# Shaping a minibinder for a phage protein

The target is a phage protein from bacteria, or possibly one domain of it. Its binding site lies on helices, where arginines and glutamates accompany a patch of nonpolar side chains.

Target sequence: MELHELVIEMKLLERRLTLYEEKYGILSEDFYEALMAGKLSRFDEYDETRTDFTRWKGIYETWKRRKKEYDQKLKQQEITEVLRFQPAY

Starting binder, 63 residues: SIIERIKSMPLPEAIRSAKALAIEAYRQGVDSKELHEAFTNKLEGTPEGVDALVAVDRVALAQ

This is the structural model for those sequences.
């Protein structure tokens, strides 16, 4: 996947993460850390949070995979070579 | 309707068909909000589903 496509997909994933962050009042990185540490298991008894937390985790894990690909590709290239610029003239 | 098909089809088929269904739905002029909710509710629960959902989002962006 090209670098600019990774940027597009990461921004689309971030829009989905923002919905959960606004709903629950915490950023995705902090949510994920607490979830993986087992600190949120009491919320499994509620259908709403059980469903939302599963989805939120999946979106965040996908975002992290895209970020890792982005970081790897950027390290192999110079920014001046990968910037998308189309002069109007 | 395409939305009813999305809601009723098995998840593996929805993953394979998501991009094509989105293209067809936009060709038919389906309401983008209802379409988005149908794909989200079907696909957002698994890693493979999320990948398909991102592909659907890219189709929507290109409209």
């Amino acid at each position: 996947m090209e670098l600019h496509e990774l940027v597009i997909e990461m921004k689309l994933l971030e829009r989905r993460l923002t919905l959960y962050e606004e709903k629950y009042g915490i950023l995705s990185e902090d949510f994920y850390e607490a979830l993986m540490a087992g600190k949120l298991s009491r919320f499994d008894e509620y259908d709403e949070t059980r469903t939302d937390f599963t989805r939120w985790k999946g979106i965040y894990e996908t975002w992290k995979r895209r970020k890792k690909e982005y970081d790897q590709k950027l390290k192999q290239q110079e920014i001046t070579e990968v910037l998308r610029f189309q002069p109007a003239y | 309707s395409i939305i009813e098909r999305i809601k009723s089809m098995p998840l593996p088929e929805a993953i394979r068909s998501a991009k094509a269904l989105a293209i067809e739905a936009y060709r038919q002029g389906v309401d983008s909000k209802e379409l988005h909710e149908a794909f989200t509710n079907k696909l957002e629960g698994t890693p493979e589903g999320v990948d398909a959902l991102v592909a659907v989002d890219r189709v929507a962006l290109a409209q």

All structures and binding outcomes here are predicted by computation, not measured. Each trial makes replacements in the working design, the best binder so far, and is compared with it.

## Trial 1

What follows from changing D to S at position 57 and R to Q at position 58?

Result: The variant is predicted to bind far worse. In the starting binder's fourth helix, D57 pairs with target R16 and rests against L12, while binder R58 pairs with target E5 and E9. No reliable pose emerges, plausibly because neutral side chains cannot form those salt bridges.

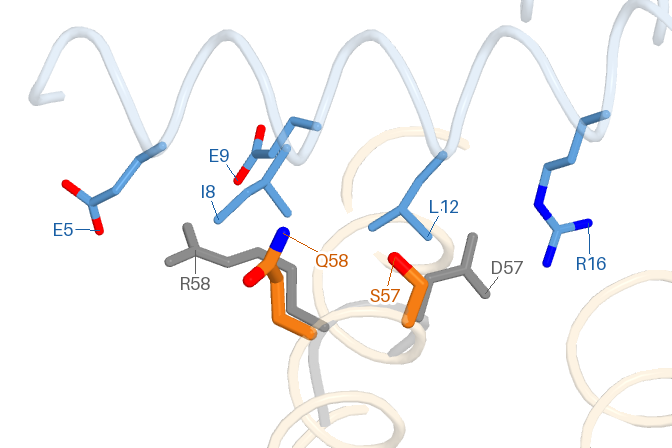
D to S at 57 and R to Q at 58, overlaid on the earlier pose, with old side chains gray, new ones orange, and target residues including E5, E9 and R16 blue. Only one of the repeated predictions is pictured each time, with dashes for its possible hydrogen bonds; the text counts only contacts that most of the models share.

## Trial 2

How does the binder fare with H to L at position 36 and N to D at position 41, both in helix 3?

Result: It scores above the start and becomes the working design. Binder N41 made a backbone hydrogen bond to target R55, whereas D41 forms a salt bridge with it. Position 36 loses a glancing contact with target R16. The new charge pair probably helps, though neither replacement is tested alone.

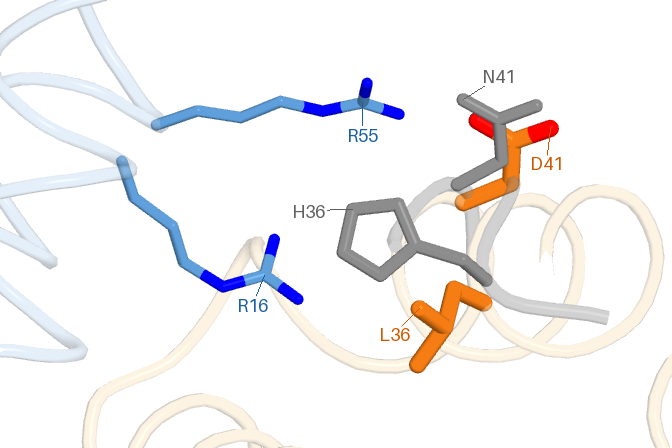
H to L at 36 and N to D at 41, with target R16 and R55.

## Trial 3

What about G to P at position 45 and V to I at position 50?

Result: Binding is much less likely, by the model. The binder's loop residue G45 grazed target T54, and its V50 lay against target I59 and T62. Proline restricts the backbone and isoleucine adds bulk, but with no dependable pose, the contacts leave the loss unexplained.

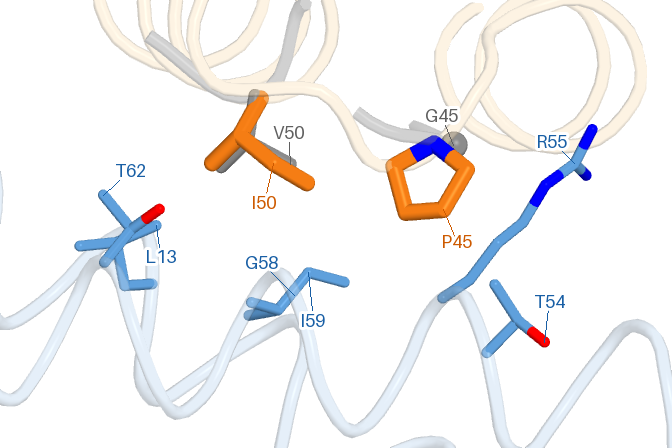
G to P at 45 and V to I at 50, with target T54, I59 and T62.

## Trial 4

What happens with V to I at both positions 50 and 54?

Result: Predicted binding improves, and both replacements are kept. In helix 4, I50 reaches target G58 as well as I59 and T62, and binder I54 touches target L13 as well as E9. Fuller nonpolar packing seems to outweigh two lost contacts: binder D51's salt bridge to target R65, and binder R58's packing against target E5. Binder D41 also gains a backbone hydrogen bond to target R55.

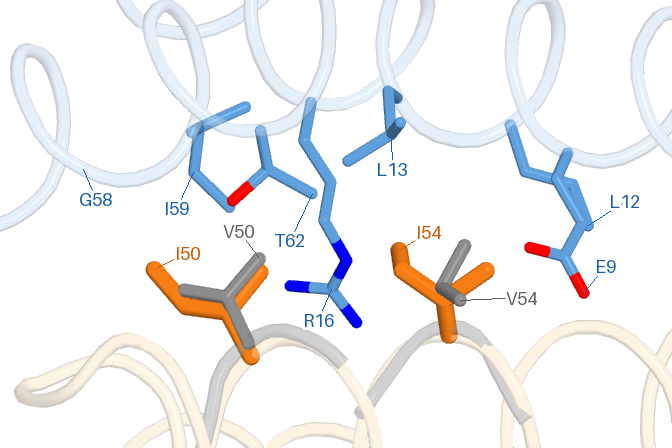
V to I at 50 and 54, with target E9, L13, G58, I59 and T62.

## Trial 5

How do P to L at position 47 and R to Q at position 58 compare with the working design?

Result: They score far below it. Binder P47 only brushed target R65, while binder R58 bridged to target E5 and E9. The variant has no trustworthy pose. As in trial 1, removing the positive charge facing these glutamates is a likely contributor.

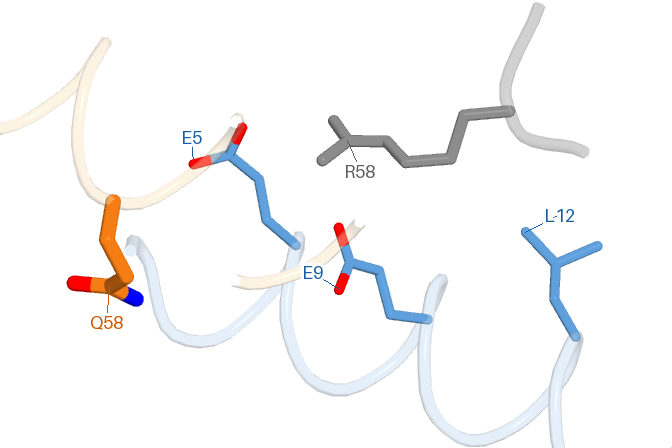
R to Q at 58, overlaid on the earlier pose beside target E5, E9 and L12.

## Trial 6

What is the effect of D to E at position 41 and I to R at position 54?

Result: The design is predicted to bind much worse. Binder D41 paired with target R55, and binder I54 nestled against target E9 and L13. Arginine might seem a match for that glutamate, but no convincing pose appears. A long, charged side chain may fit poorly beside the leucine.

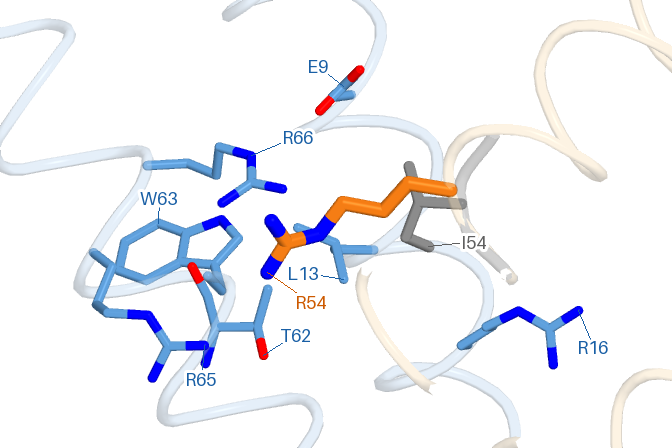
I to R at 54, overlaid on the earlier pose near target E9, L13 and R66.

## Trial 7

What comes of Q to R at position 28, G to P at position 45 and A to V at position 55?

Result: The model finds binding more likely, and all three enter the working design. Positions 28 and 55 make no lasting target contact before or after. Binder P45 skims target R55 as well as T54. Target R55 gains a salt bridge from binder E44 and loses the backbone hydrogen bond with binder D41.

Proline may steady the loop, but its share is unknown. The pair that fared badly in trial 3 is now present, so the surrounding sequence evidently matters.

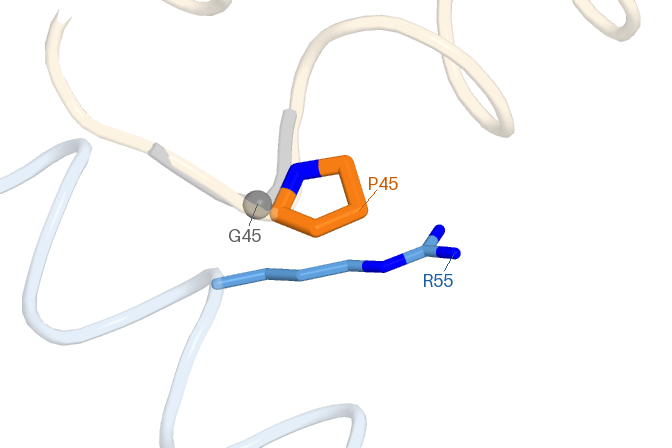
G to P at 45, with target R55.

## Trial 8

How does helix 3 respond to T to L at position 40, D to E at position 41 and E to V at position 44?

Result: The variant scores far below the working design. Binder T40 hydrogen-bonded to target R16, and binder D41 paired with target R55. Binder E44 bridged both arginines and hydrogen-bonded to target Y20. Leucine and valine side chains cannot supply such polar bonds, which may explain why no clear pose remains.

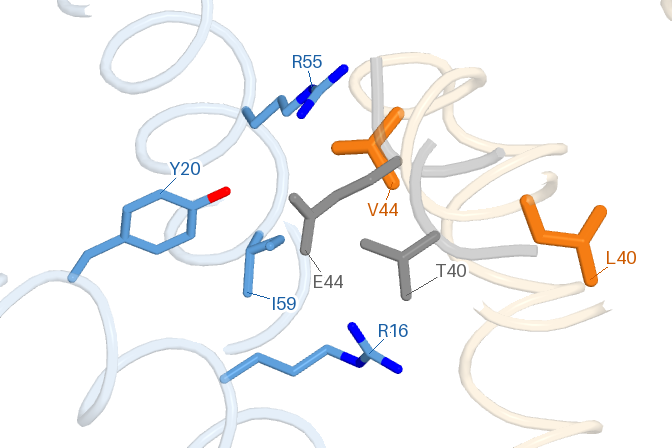
T to L at 40 and E to V at 44, with target R16, Y20 and R55.

## Trial 9

What about T to I at position 40 and D to Y at position 41?

Result: Predicted binding is far worse. Isoleucine lacks threonine's hydroxyl for bonding to target R16, and tyrosine lacks the charge that paired with target R55. The binder cannot be placed reliably, and either loss could be responsible.

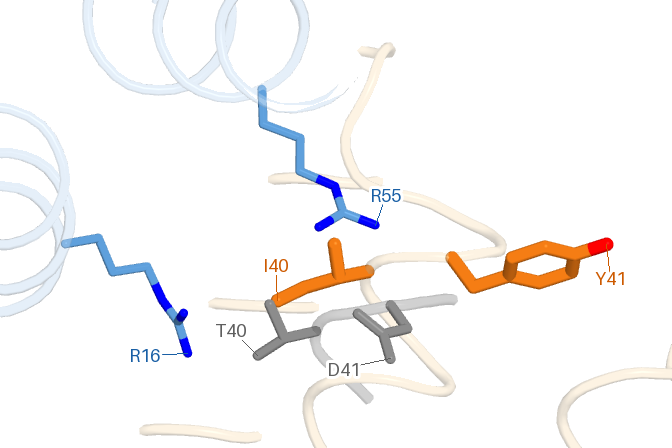
T to I at 40 and D to Y at 41, with target R16 and R55.

## Trial 10

What do E to G at position 44 and L to I at position 61 do?

Result: They make binding much less likely, by the model. Binder L61 only grazed target I8 and R15, so suspicion falls on position 44. Glycine removes its polar network and its packing against target Y20, R55 and I59, and may loosen the helix. The new pose is uncertain.

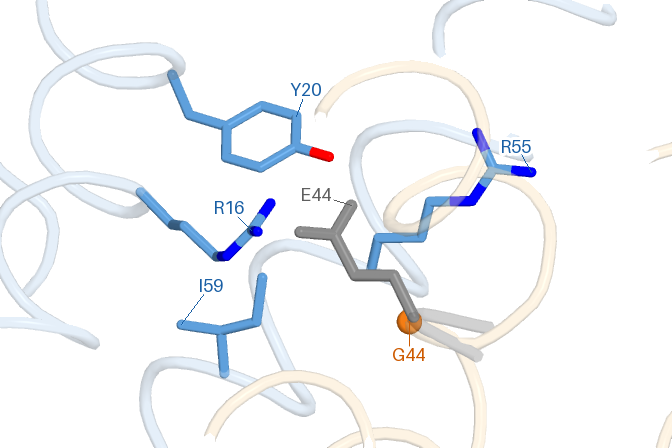
E to G at 44, with target R16, Y20, R55 and I59.

## Trial 11

How does E to Q at position 44 fare alongside P to Y at position 45?

Result: The pair scores far below the working design. Binder Q44 hydrogen-bonds to target R16 and Y20, but both salt bridges are gone. Binder Y45 packs against and hydrogen-bonds to target R55, which proline only skimmed. These bonds apparently cannot offset the lost charge, the altered loop, or both.

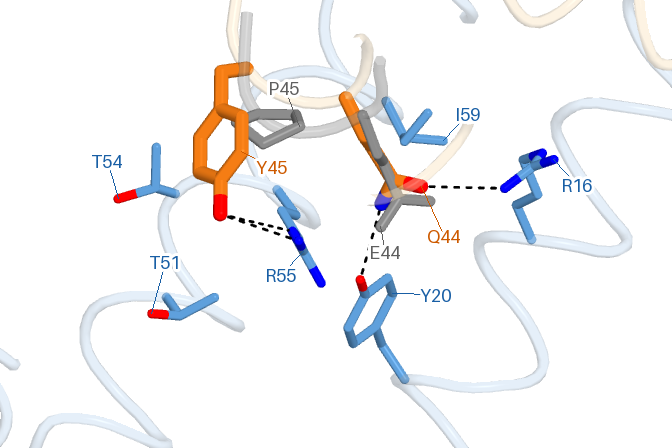
E to Q at 44 and P to Y at 45, with target R16, Y20 and R55.

## Trial 12

What follows from E to L at position 44 and L to K at position 53?

Result: The binder is predicted to bind far worse. Its E44 paired with target R16, and its L53 leaned on that same arginine. Removing a negative charge and adding a positive one probably creates repulsion there, though no firm pose confirms it.

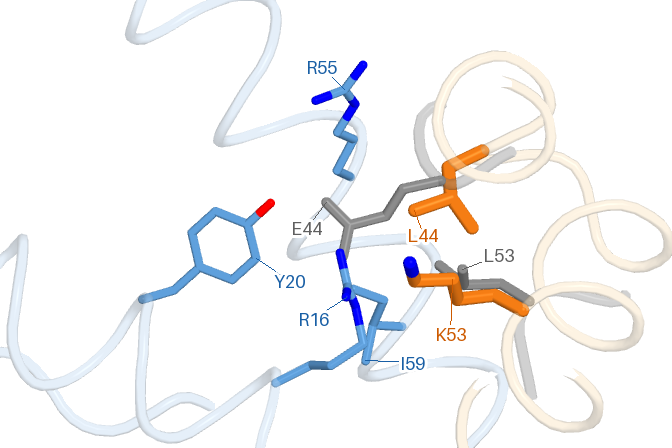
E to L at 44 and L to K at 53, with target R16, Y20 and R55.

## Trial 13

What happens with D to E at position 41 and I to L at position 50?

Result: The variant scores below the working design. Binder E41 keeps the salt bridge to target R55, against which binder P45 now packs. Binder L50 retains target I59 and T62 but misses G58, suggesting that isoleucine's branching fits this patch better.

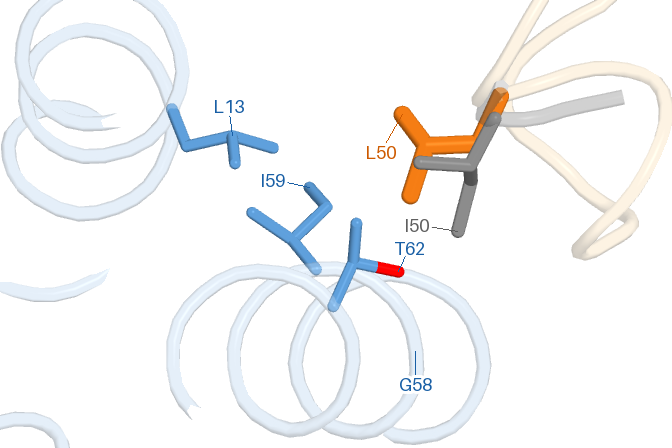
I to L at 50, with target G58, I59 and T62.

## Trial 14

How about L to A at position 53 and D to S at position 57?

Result: By the model, binding becomes far less likely. Binder L53 and D57 held target R16 through packing and charge respectively, and the aspartate also met target L12. The smaller replacements probably give up that hold, and no credible pose is found.

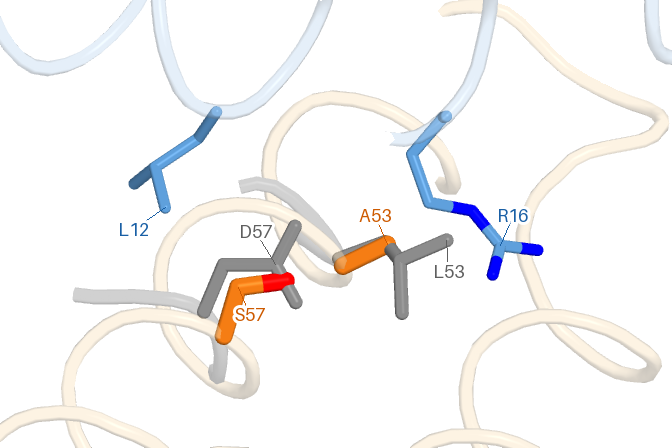
L to A at 53 and D to S at 57, with target L12 and R16.

## Trial 15

What is the effect of E to D at position 44 and D to Q at position 51?

Result: Predicted binding is much worse. The binder sits differently, with its D44 keeping only the salt bridge to target R16. Binder Q51 loses the pairing with target R66. Reach may matter as well as charge at position 44, although the second replacement clouds that reading.

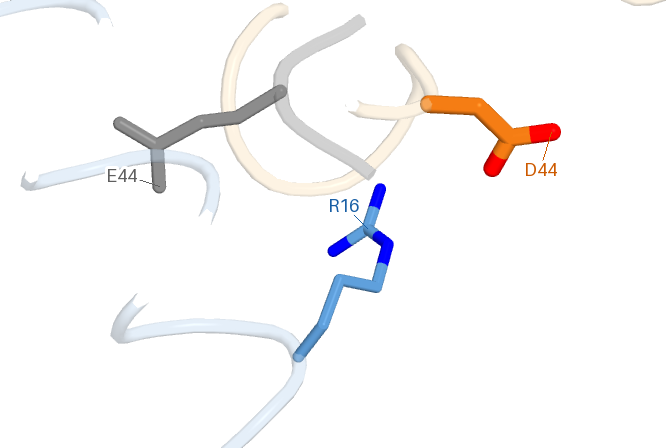
E to D at 44 beside target R16, with the old binder overlaid on the new pose.

## Trial 16

What comes of D to N at position 41 and I to T at position 50?

Result: The design scores far below the working one. Neutral binder N41 merely brushes its former charge partner, target R55. Smaller, polar T50 keeps target T62 but loses G58 and I59. The disturbance seems to spread, since binder E44 loses its salt bridge to target R16 and its packing against Y20.

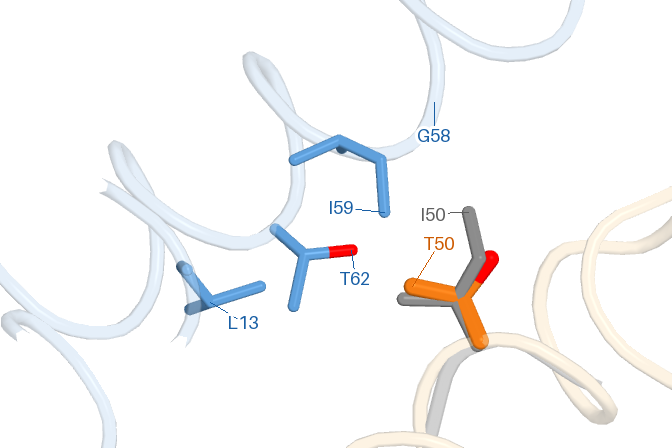
I to T at 50, with target G58, I59 and T62.

## Trial 17

How does the binder fare with E to Q at position 44, I to V at position 50 and V to E at position 55?

Result: It is predicted to bind worse. Its Q44 holds none of glutamate's contacts steadily, and its V50 misses target G58. Position 55, previously out of contact, now puts a negative charge near target E9. New packing by binder P45 and P47 apparently does not compensate.

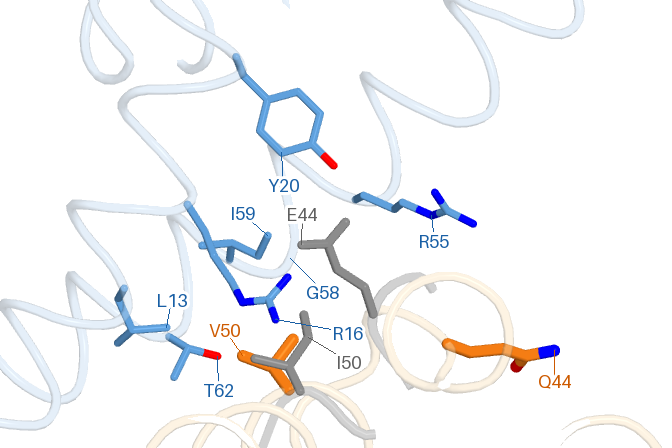
E to Q at 44 and I to V at 50, with target R16, R55, G58 and I59.

## Trial 18

What do T to A at position 40 and D to N at position 51 do?

Result: The model rates binding much less likely. Binder A40 loses the hydrogen bond to target R16, and binder N51 trades a salt bridge with target R66 for a hydrogen bond. Binder E44 also stops packing against target Y20. A looser hold on both arginines is a plausible cause.

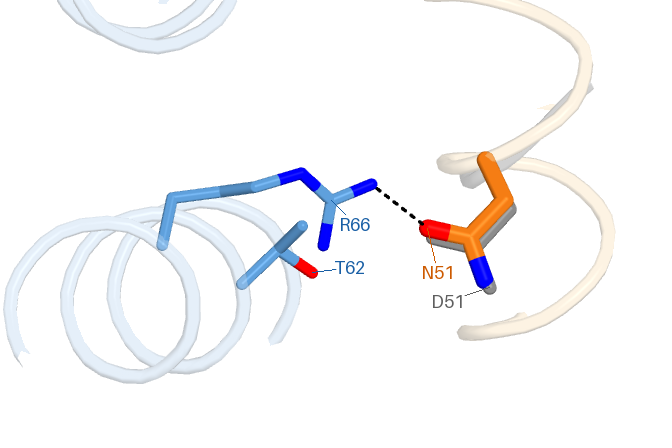
D to N at 51, with target T62 and R66.

## What this target wants

The best design comes from trial 7, includes the replacements from trials 2 and 4, and is predicted to bind far better than the start, with a confidently modelled interface.

Final binder: SIIERIKSMPLPEAIRSAKALAIEAYRRGVDSKELLEAFTDKLEPTPEGIDALIVVDRVALAQ

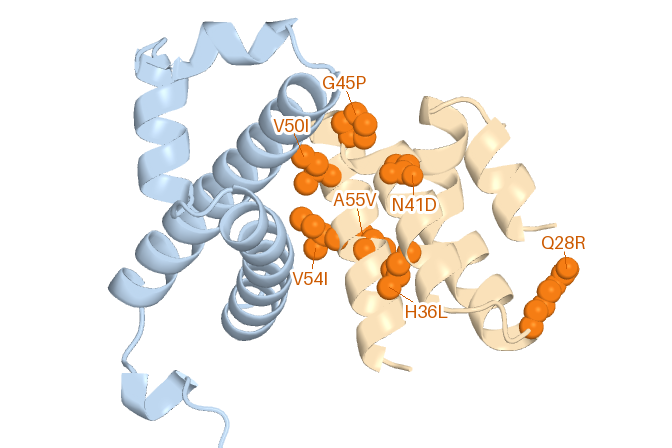
The final complex, with the target pale blue, the binder pale orange and side chains that differ from the start as orange spheres.

The predictions favor acidic binder residues facing the target's arginines: D41 for R55, D51 for R66, D57 for R16, and E44 for both R16 and R55, with a hydrogen bond to target Y20. Binder T40 and L53 add a hydrogen bond and packing around target R16, while binder R58 supplies positive charge opposite target E5 and E9.

They also favor isoleucine at binder position 50, against target G58, I59 and T62, and at position 54, against target E9 and L13. They disfavor neutralizing the paired charges, shortening E44, making position 40 nonpolar, shrinking or reshaping I50, and placing positive charge at 53 or 54. Because every trial combines replacements, these preferences for individual positions remain inferences.